# Fitting a minibinder to a winged helix-turn-helix regulator

The surface this binder covers is mostly helical, with aromatic and aliphatic side chains lying among charged ones, plus a short loop. It belongs to a winged helix-turn-helix transcriptional regulator from Actinomycetes.

Target sequence: MDDGIAEAYTALGIEGVPTRFSAALMFLEDGAMSIRDLAERCGVTHSAMSQSVAAMRKSGLVDSEPGEDARSRIVSLTDHGREVAPQLWNEWYATERAVREVADEAGISLDEVVTSMSAALDRESFTDRLLRQMREDSTRAQGFPTSQSFPKSQGDR

The starting binder, 64 residues with three helices: MDKELLSIYFKYKNGKISFDEFKKKLKDYKKKTGDKSPSVRRGISIILKRAKLLFFSDYFKFLN

Co-folded model of the target and the binder:
């Protein structure tokens, strides 16, 4: 999905924004925020948000300055960042319409697929299904050192 | 867009909460804000559709 969005921006002659910046730019539309508050709202670590802010600042999208607490950094949109943020919302709306067109042409209801897949995964997780299949076919793999490499949804970024 | 709603979405997108937790938080948000704001209902629809797309996309990423 992200690769197709980047290709569309290039085809339209619009400079794209890395998808990791989208959340922060959208939150900052309403005003300046600390790195700590941005990280909490986005569900990422302070370190990850600090790195994103540094990159966004280098790209001219945000400014940062010391807050009332000398350790805190307050982030705000530049004029350029304020021009970019509406394009992110337009991309969100266009993406929904594009996926709807693909689903309609394929004769697929995305709502029904997601509901059915979610229900199946609730009955037995993907990890449990994988382990069961491997045990049935690969019993000689005792001591196989891949337990930490088995995918769990929350452990795979 | 209401920033509480946006936060619920990005916490799901970034792996802080599961899809089930996302659905629960969205349902609680709908009850808290109610049907009193058409803009809130539109925002919920957009967020839910985008989260469903992400759920579908993430399923295929297990096959890498």
């Amino acid at each position: 999905m992200d690769d197709g969005i980047a290709e569309a921006y290039t085809a339209l002659g619009i400079e794209g924004v890395p998808t990791r910046f989208s959340a922060a730019l959208m939150f900052l539309e309403d005003g300046a925020m600390s790195i700590r508050d941005l990280a909490e709202r986005c569900g990422v670590t302070h370190s990850a948000m600090s790195q994103s802010v540094a990159a966004m600042r280098k790209s001219g999208l945000v400014d940062s300055e010391p807050g009332e607490d000398a350790r805190s950094r307050i982030v705000s949109l530049t004029d350029h960042g304020r021009e970019v943020a509406p394009q992110l919302w337009n991309e969100w709306y266009a993406t929904e319409r594009a996926v709807r067109e693909v689903a309609d042409e394929a004769g697929i209801s995305l709502d029904e697929v997601v509901t059915s897949m979610s229900a199946a995964l609730d009955r037995e997780s993907f990890t449990d299904r994988l382990l069961r299949q491997m045990r049935e076919d690969s019993t000689r793999a005792q001591g196989f050192p891949t337990s930490q490499s088995f995918p769990k949804s929350q452990g795979d970024r | 867009m209401d920033k509480e709603l946006l936060s619920i979405y990005f916490k799901y997108k970034n792996g802080k909460i599961s899809f089930d937790e996302f659905k629960k938080k969205l349902k609680d948000y709908k009850k808290k804000t109610g049907d009193k704001s058409p803009s809130v209902r539109r925002g919920i629809s957009i967020i839910l559709k985008r989260a469903k797309l992400l759920f579908f996309s993430d399923y295929f990423k297990f096959l890498n």

All structures and outcomes here come from computational models of the complex, not from measurements. Each mutant is built on the baseline, the best design so far, and compared with it. Swaps always refer to binder residues.

## 1. S7Y and R50W

What happens when two polar residues become large aromatics? Binder Ser7 touches target Phe27 and hydrogen-bonds to the backbone of target Arg41. Binder Arg50 forms a salt bridge with the target's Glu91 and rests against its Trp92.

Prediction: Binding is expected to be greatly reduced, and the binder can no longer be placed reliably. Crowding or loss of the salt bridge could be responsible, but the swaps cannot be separated.

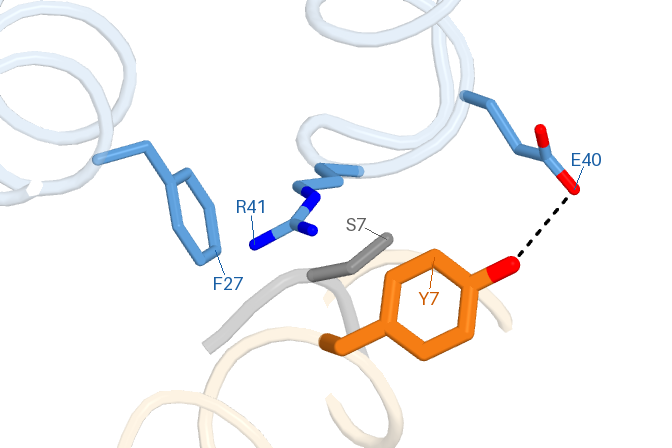
S7Y near target Phe27, Glu40 and Arg41, with the old side chain gray, the new one orange and target residues blue. Each close-up shows one of several predicted models, with close polar atoms joined by dashes; some don't hold up in repeat predictions, and the text doesn't count them.

## 2. I46V

Does one methyl group matter at binder Ile46, which lies against target Trp92 and Tyr93?

Prediction: The mutant ranks about level with the baseline and is not kept. Valine reaches both rings, suggesting that the smaller branched side chain suffices.

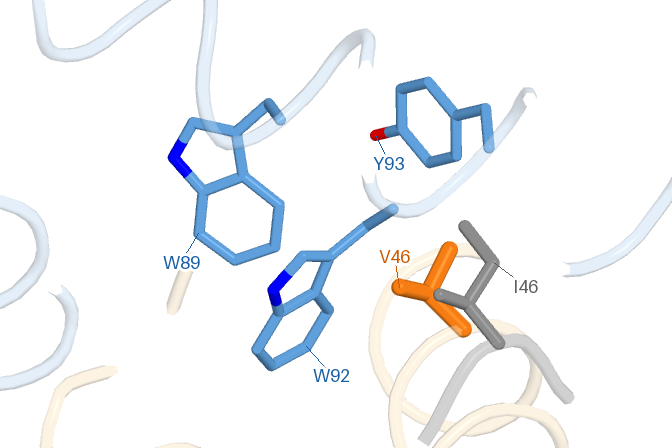
I46V beside target Trp89, Trp92 and Tyr93.

## 3. L53W

Binder Leu53 contacts target Val99. How does a much larger tryptophan fare?

Prediction: Computed binding is essentially unchanged, so leucine stays. Tryptophan touches target Val99 and Leu110, but binder Phe55 loses target Leu121, perhaps offsetting the gain.

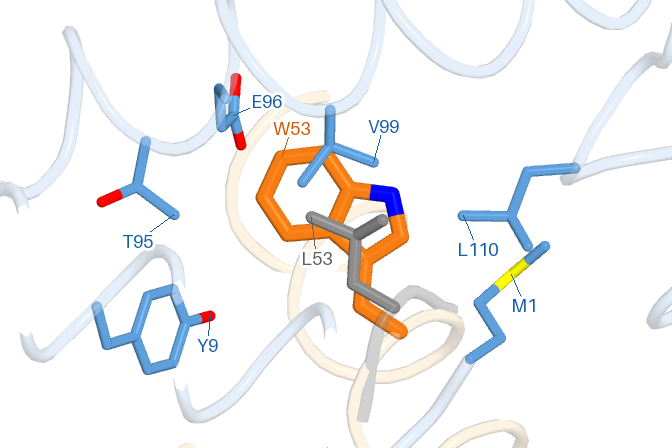
L53W near target Thr95, Glu96, Val99 and Leu110.

## 4. F19V

On the binder's second helix, Phe19 meets target Val114. What if it becomes valine?

Prediction: This swap is predicted to weaken binding and is dropped. Valine has no lasting target contact, and binder Lys23 loses its hydrogen bond to target Ser118. The position probably needs a longer reach.

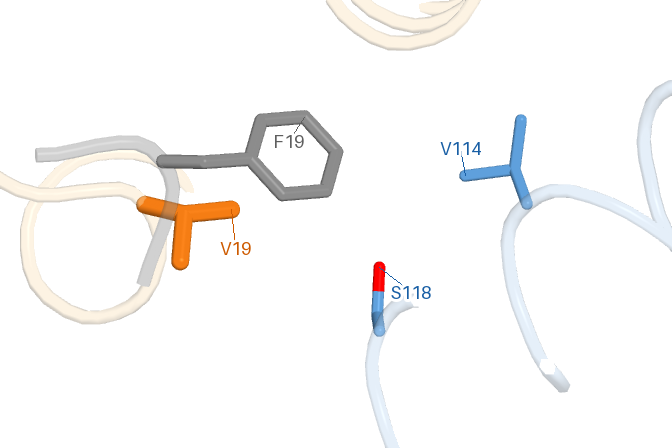
F19V opposite target Val114 and Ser118.

## 5. F62I

Binder Phe62, in the tail, touches target Phe126 and Pro151. Does its ring matter?

Prediction: Expected affinity stays about the same, and phenylalanine remains. Isoleucine keeps only the Phe126 contact, so the one with Pro151 seems to contribute little.

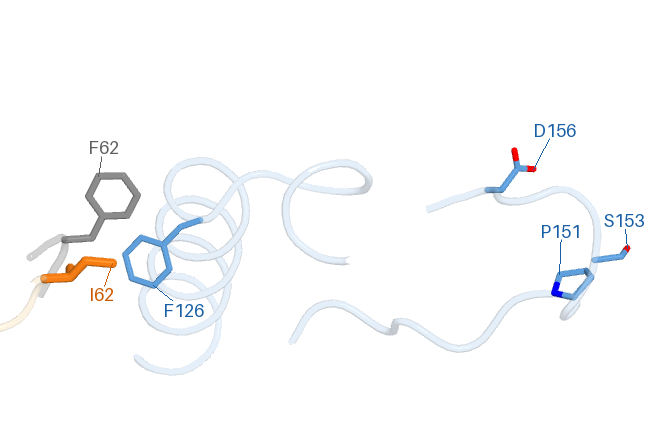
F62I near target Phe126 and Pro151.

## 6. F55V and F56Y

Binder Phe55 covers target Val114, Met117, Ser118 and Leu121, while its neighbor Phe56 meets target Leu110, Val113 and Met117. What follows from shrinking one and adding a hydroxyl to the other?

Prediction: The ranking hardly moves, and neither swap is adopted. Both new residues touch only target Val114. The contacts do not explain why so much packing can go at no apparent cost.

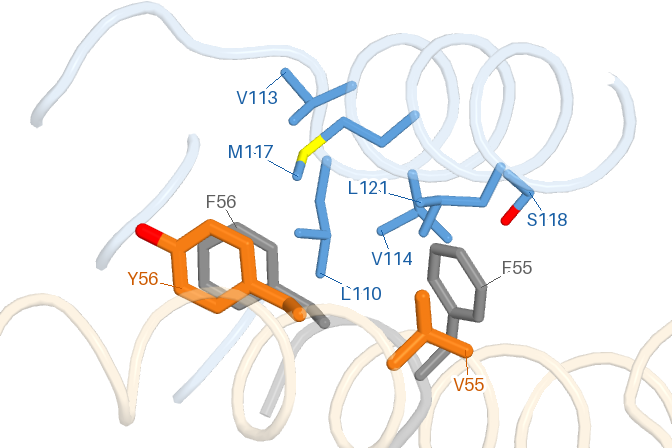
F55V and F56Y along target Leu110, Val113, Val114, Met117, Ser118 and Leu121.

## 7. L6Q

How does glutamine compare with binder Leu6, which sits among target Met26, Phe27 and Trp89?

Prediction: The swap is computed to be highly unfavorable, leaving no dependable binding arrangement. A polar amide in this greasy patch would probably shed water without finding replacement hydrogen bonds. Leucine stays.

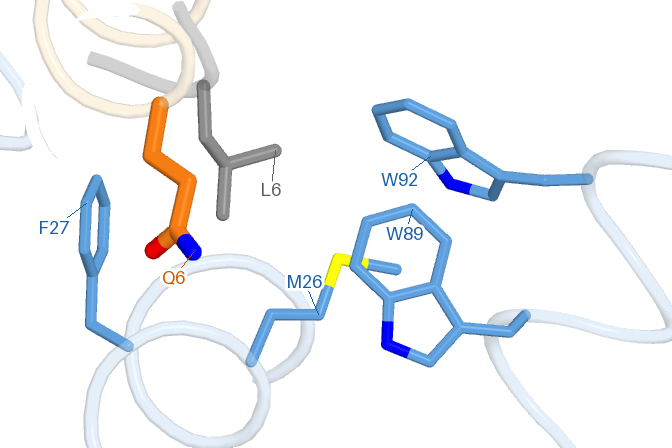
L6Q, overlaid on the earlier design's pose, among target Met26, Phe27, Trp89 and Trp92.

## 8. K49T

Binder Lys49 forms a salt bridge with target Glu96 and also lies near the positive target Arg100. What does a short, neutral threonine do here?

Prediction: Modelled binding is improved, and K49T enters the baseline. Threonine contacts target Glu96 and Val99, while binder Ser45 gains a hydrogen bond to Glu96. Together with relief from Arg100 repulsion, this may outweigh losing the salt bridge and some contacts elsewhere.

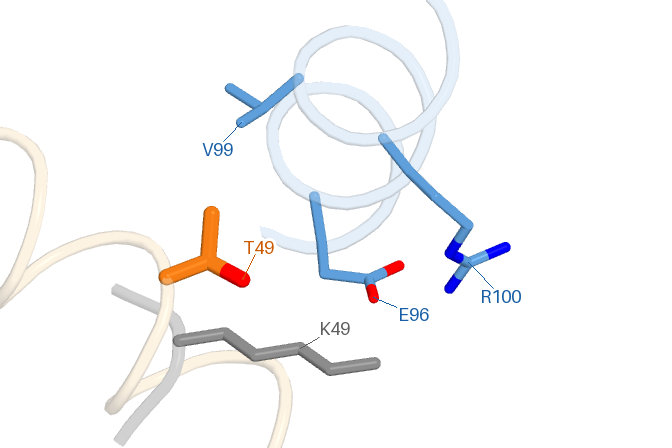
K49T beside target Glu96, Val99 and Arg100.

## 9. K16M and R50H

Binder Lys16, in a loop, touches target Gly43, and binder Arg50 still engages target Glu91 and Trp92. What if both positive residues are replaced?

Prediction: The pair ranks lower and is discarded. Methionine keeps the Gly43 contact, while histidine meets target Trp92 and Thr95 but makes no salt bridge. That lost charge pair is a plausible cause, though K16M may contribute.

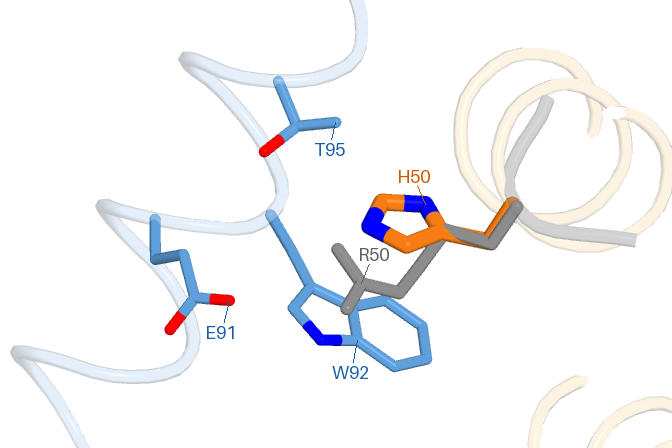
R50H with target Glu91, Trp92 and Thr95.

## 10. F19Y and R50H

How does the same Arg50 swap fare alongside a hydroxyl added to binder Phe19, the partner of target Val114?

Prediction: This combination is expected to reduce affinity, so the baseline holds. Tyrosine retains Val114, and histidine again trades target Glu91 for Thr95. The repeat points toward the salt bridge, which a shorter, mostly neutral histidine is ill suited to make, although R50H is not tested alone.

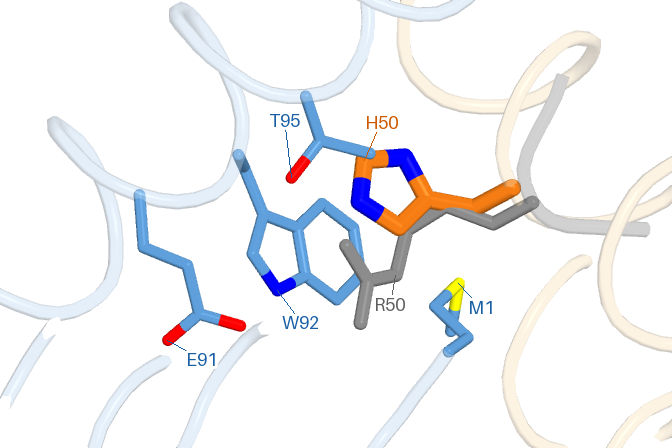
R50H near target Met1, Glu91, Trp92 and Thr95.

## 11. F19Y and K52Q

Binder Lys52 lies against target Leu110 and Val114 and forms a salt bridge with target Asp111. What if it becomes glutamine while binder Phe19, also on Val114, becomes tyrosine?

Prediction: Together the swaps are predicted to strengthen binding, and both carry forward. Tyr19 and Gln52 preserve the hydrophobic contacts, and binder Lys23 now pairs with Asp111. This handover may give a better arrangement of charges, but neither swap can take sole credit.

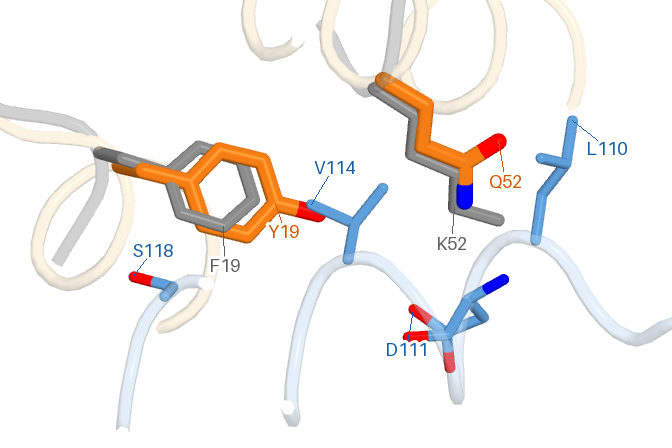
K52Q and F19Y around target Leu110, Asp111, Val114 and Ser118.

## 12. N14D

Binder Asn14 hydrogen-bonds to the backbone of target Cys42 and touches target Val44. How does the similarly shaped aspartate compare?

Prediction: Computed binding is reduced, and asparagine stays. Aspartate touches only target Gly43, and binder Ser7 loses its hold on target Arg41. Unlike an amide, a carboxylate cannot donate a hydrogen bond, which may explain the lost backbone link.

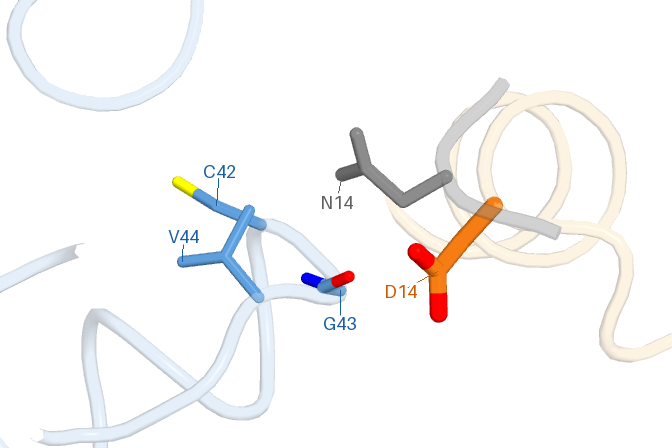
N14D at target Cys42, Gly43 and Val44.

## 13. L63F

Binder Leu63, in the tail, has no consistent partner on the target. Does an aromatic ring change things?

Prediction: The mutant ranks much like the baseline and is left behind. Phenylalanine only grazes target Phe126, probably too lightly to matter.

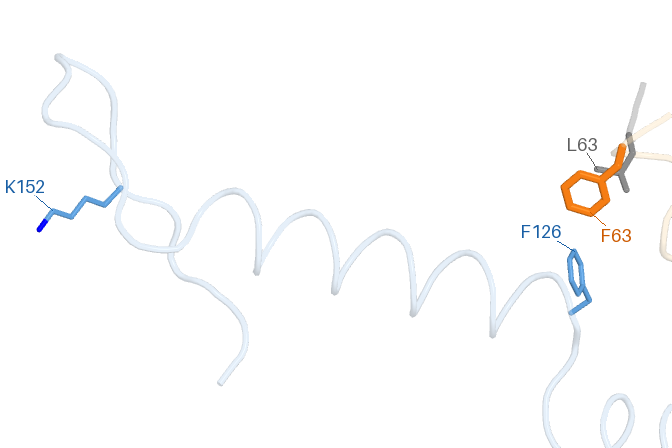
L63F near target Phe126 and Lys152.

## 14. E4D

Glu4, on the binder's first helix, also lacks a regular target contact. What does shortening it do?

Prediction: No clear change in affinity is expected, and glutamate remains. Aspartate does form a salt bridge with target Arg41, but competition from water may make that pair worth little.

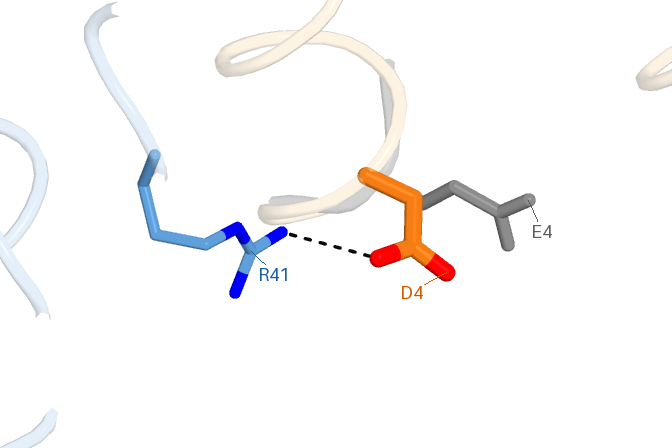
E4D beside target Arg41.

## 15. I46V and Y59N

Binder Ile46 now touches target Trp92, Tyr93 and Glu96, and binder Tyr59 touches target Leu121. What happens when both shrink?

Prediction: The pair is computed to be favorable and joins the baseline. Both positions keep their partners, and binder Arg42 gains contact with Tyr93. I46V alone is neutral in mutant 2, hinting at a role for Y59N, but the baseline has since changed and the contacts offer no clear explanation.

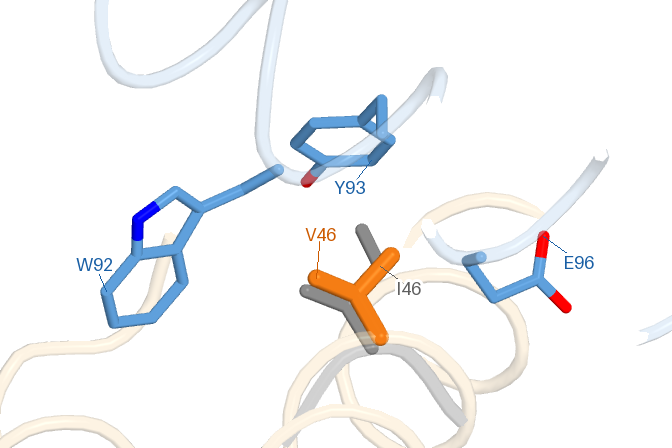
I46V against target Trp92, Tyr93 and Glu96.

## 16. L6I and K11R

Binder Leu6 contacts target Met26, Phe27, Trp89 and Trp92, while binder Lys11 leans on target Arg41. Do two conservative swaps shift the balance?

Prediction: Modelled binding is about the same, and neither is kept. Isoleucine retains Phe27 and Trp89, and arginine hydrogen-bonds to the backbone of target Glu40. Both swaps may be harmless, or their effects may cancel.

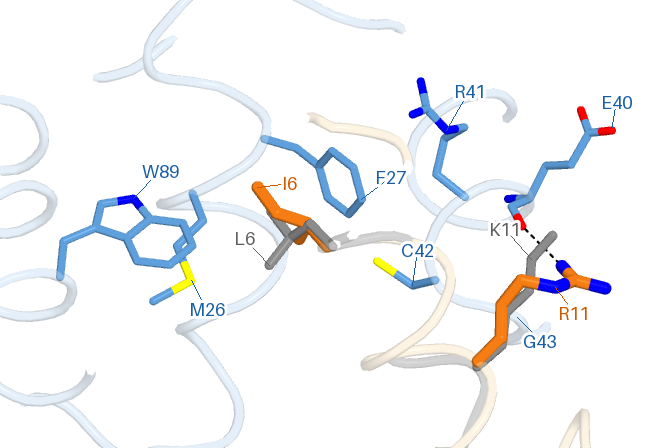
L6I and K11R near target Met26, Phe27, Glu40, Arg41 and Trp89.

## 17. Q52V

Binder Gln52 rests on target Leu110 and Val114. How does a hydrophobic valine do there?

Prediction: The mutant ranks lower, so glutamine stays. Valine keeps both partners, and binder Leu48 gains contact with target Asp111, so the contacts do not account for the drop. Valine's weaker preference for helices is one possibility.

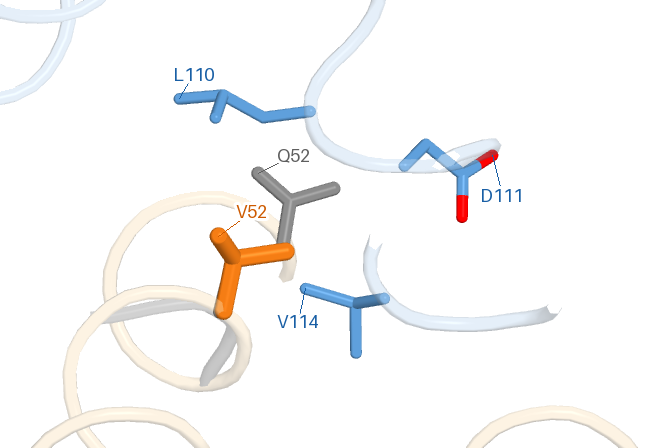
Q52V beside target Leu110, Asp111 and Val114.

## What this target wants from a binder

The best design is mutant 15, carrying F19Y, I46V, K49T, K52Q and Y59N. It ranks far above the start, and its interface is predicted with confidence.

Final sequence: MDKELLSIYFKYKNGKISYDEFKKKLKDYKKKTGDKSPSVRRGISVILTRAQLLFFSDNFKFLN

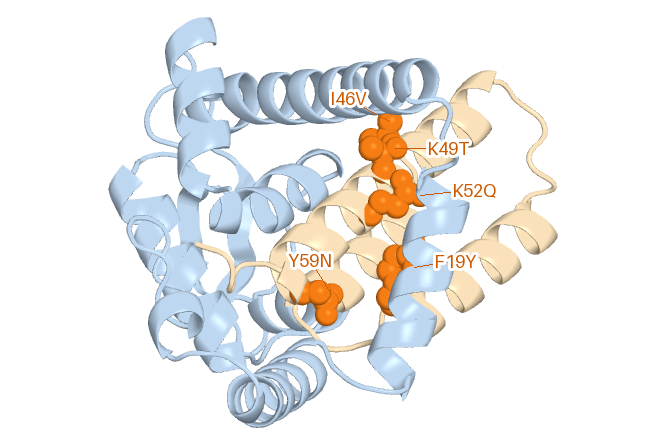
The final complex, with the target pale blue, the binder pale orange and side chains that differ from the start as orange spheres.

On the binder's first helix, the predictions favor a hydrophobic residue at position 6, facing target Phe27 and Trp89, and asparagine at 14 to bond with the target backbone. Binder Ser7 adds another backbone bond, while the untested binder Tyr9 and Phe10 lie against target Trp92. On the second helix, position 19 appears to need an aromatic ring to reach target Val114.

On the third helix, the preferred charge depends on the neighbors. The models favor arginine at 50, opposite target Glu91, but neutral threonine at 49, where lysine sits near target Arg100. Glutamine at 52 and asparagine at 59 are favored as parts of paired swaps. Binder positions 46, 53, 55, 56 and 62 supply hydrophobic contact and tolerate some variation in size.

The predictions argue against glutamine at 6, aspartate at 14 and valine at 19 or 52, against bulky aromatics at 7 and 50 together, and probably against histidine at 50.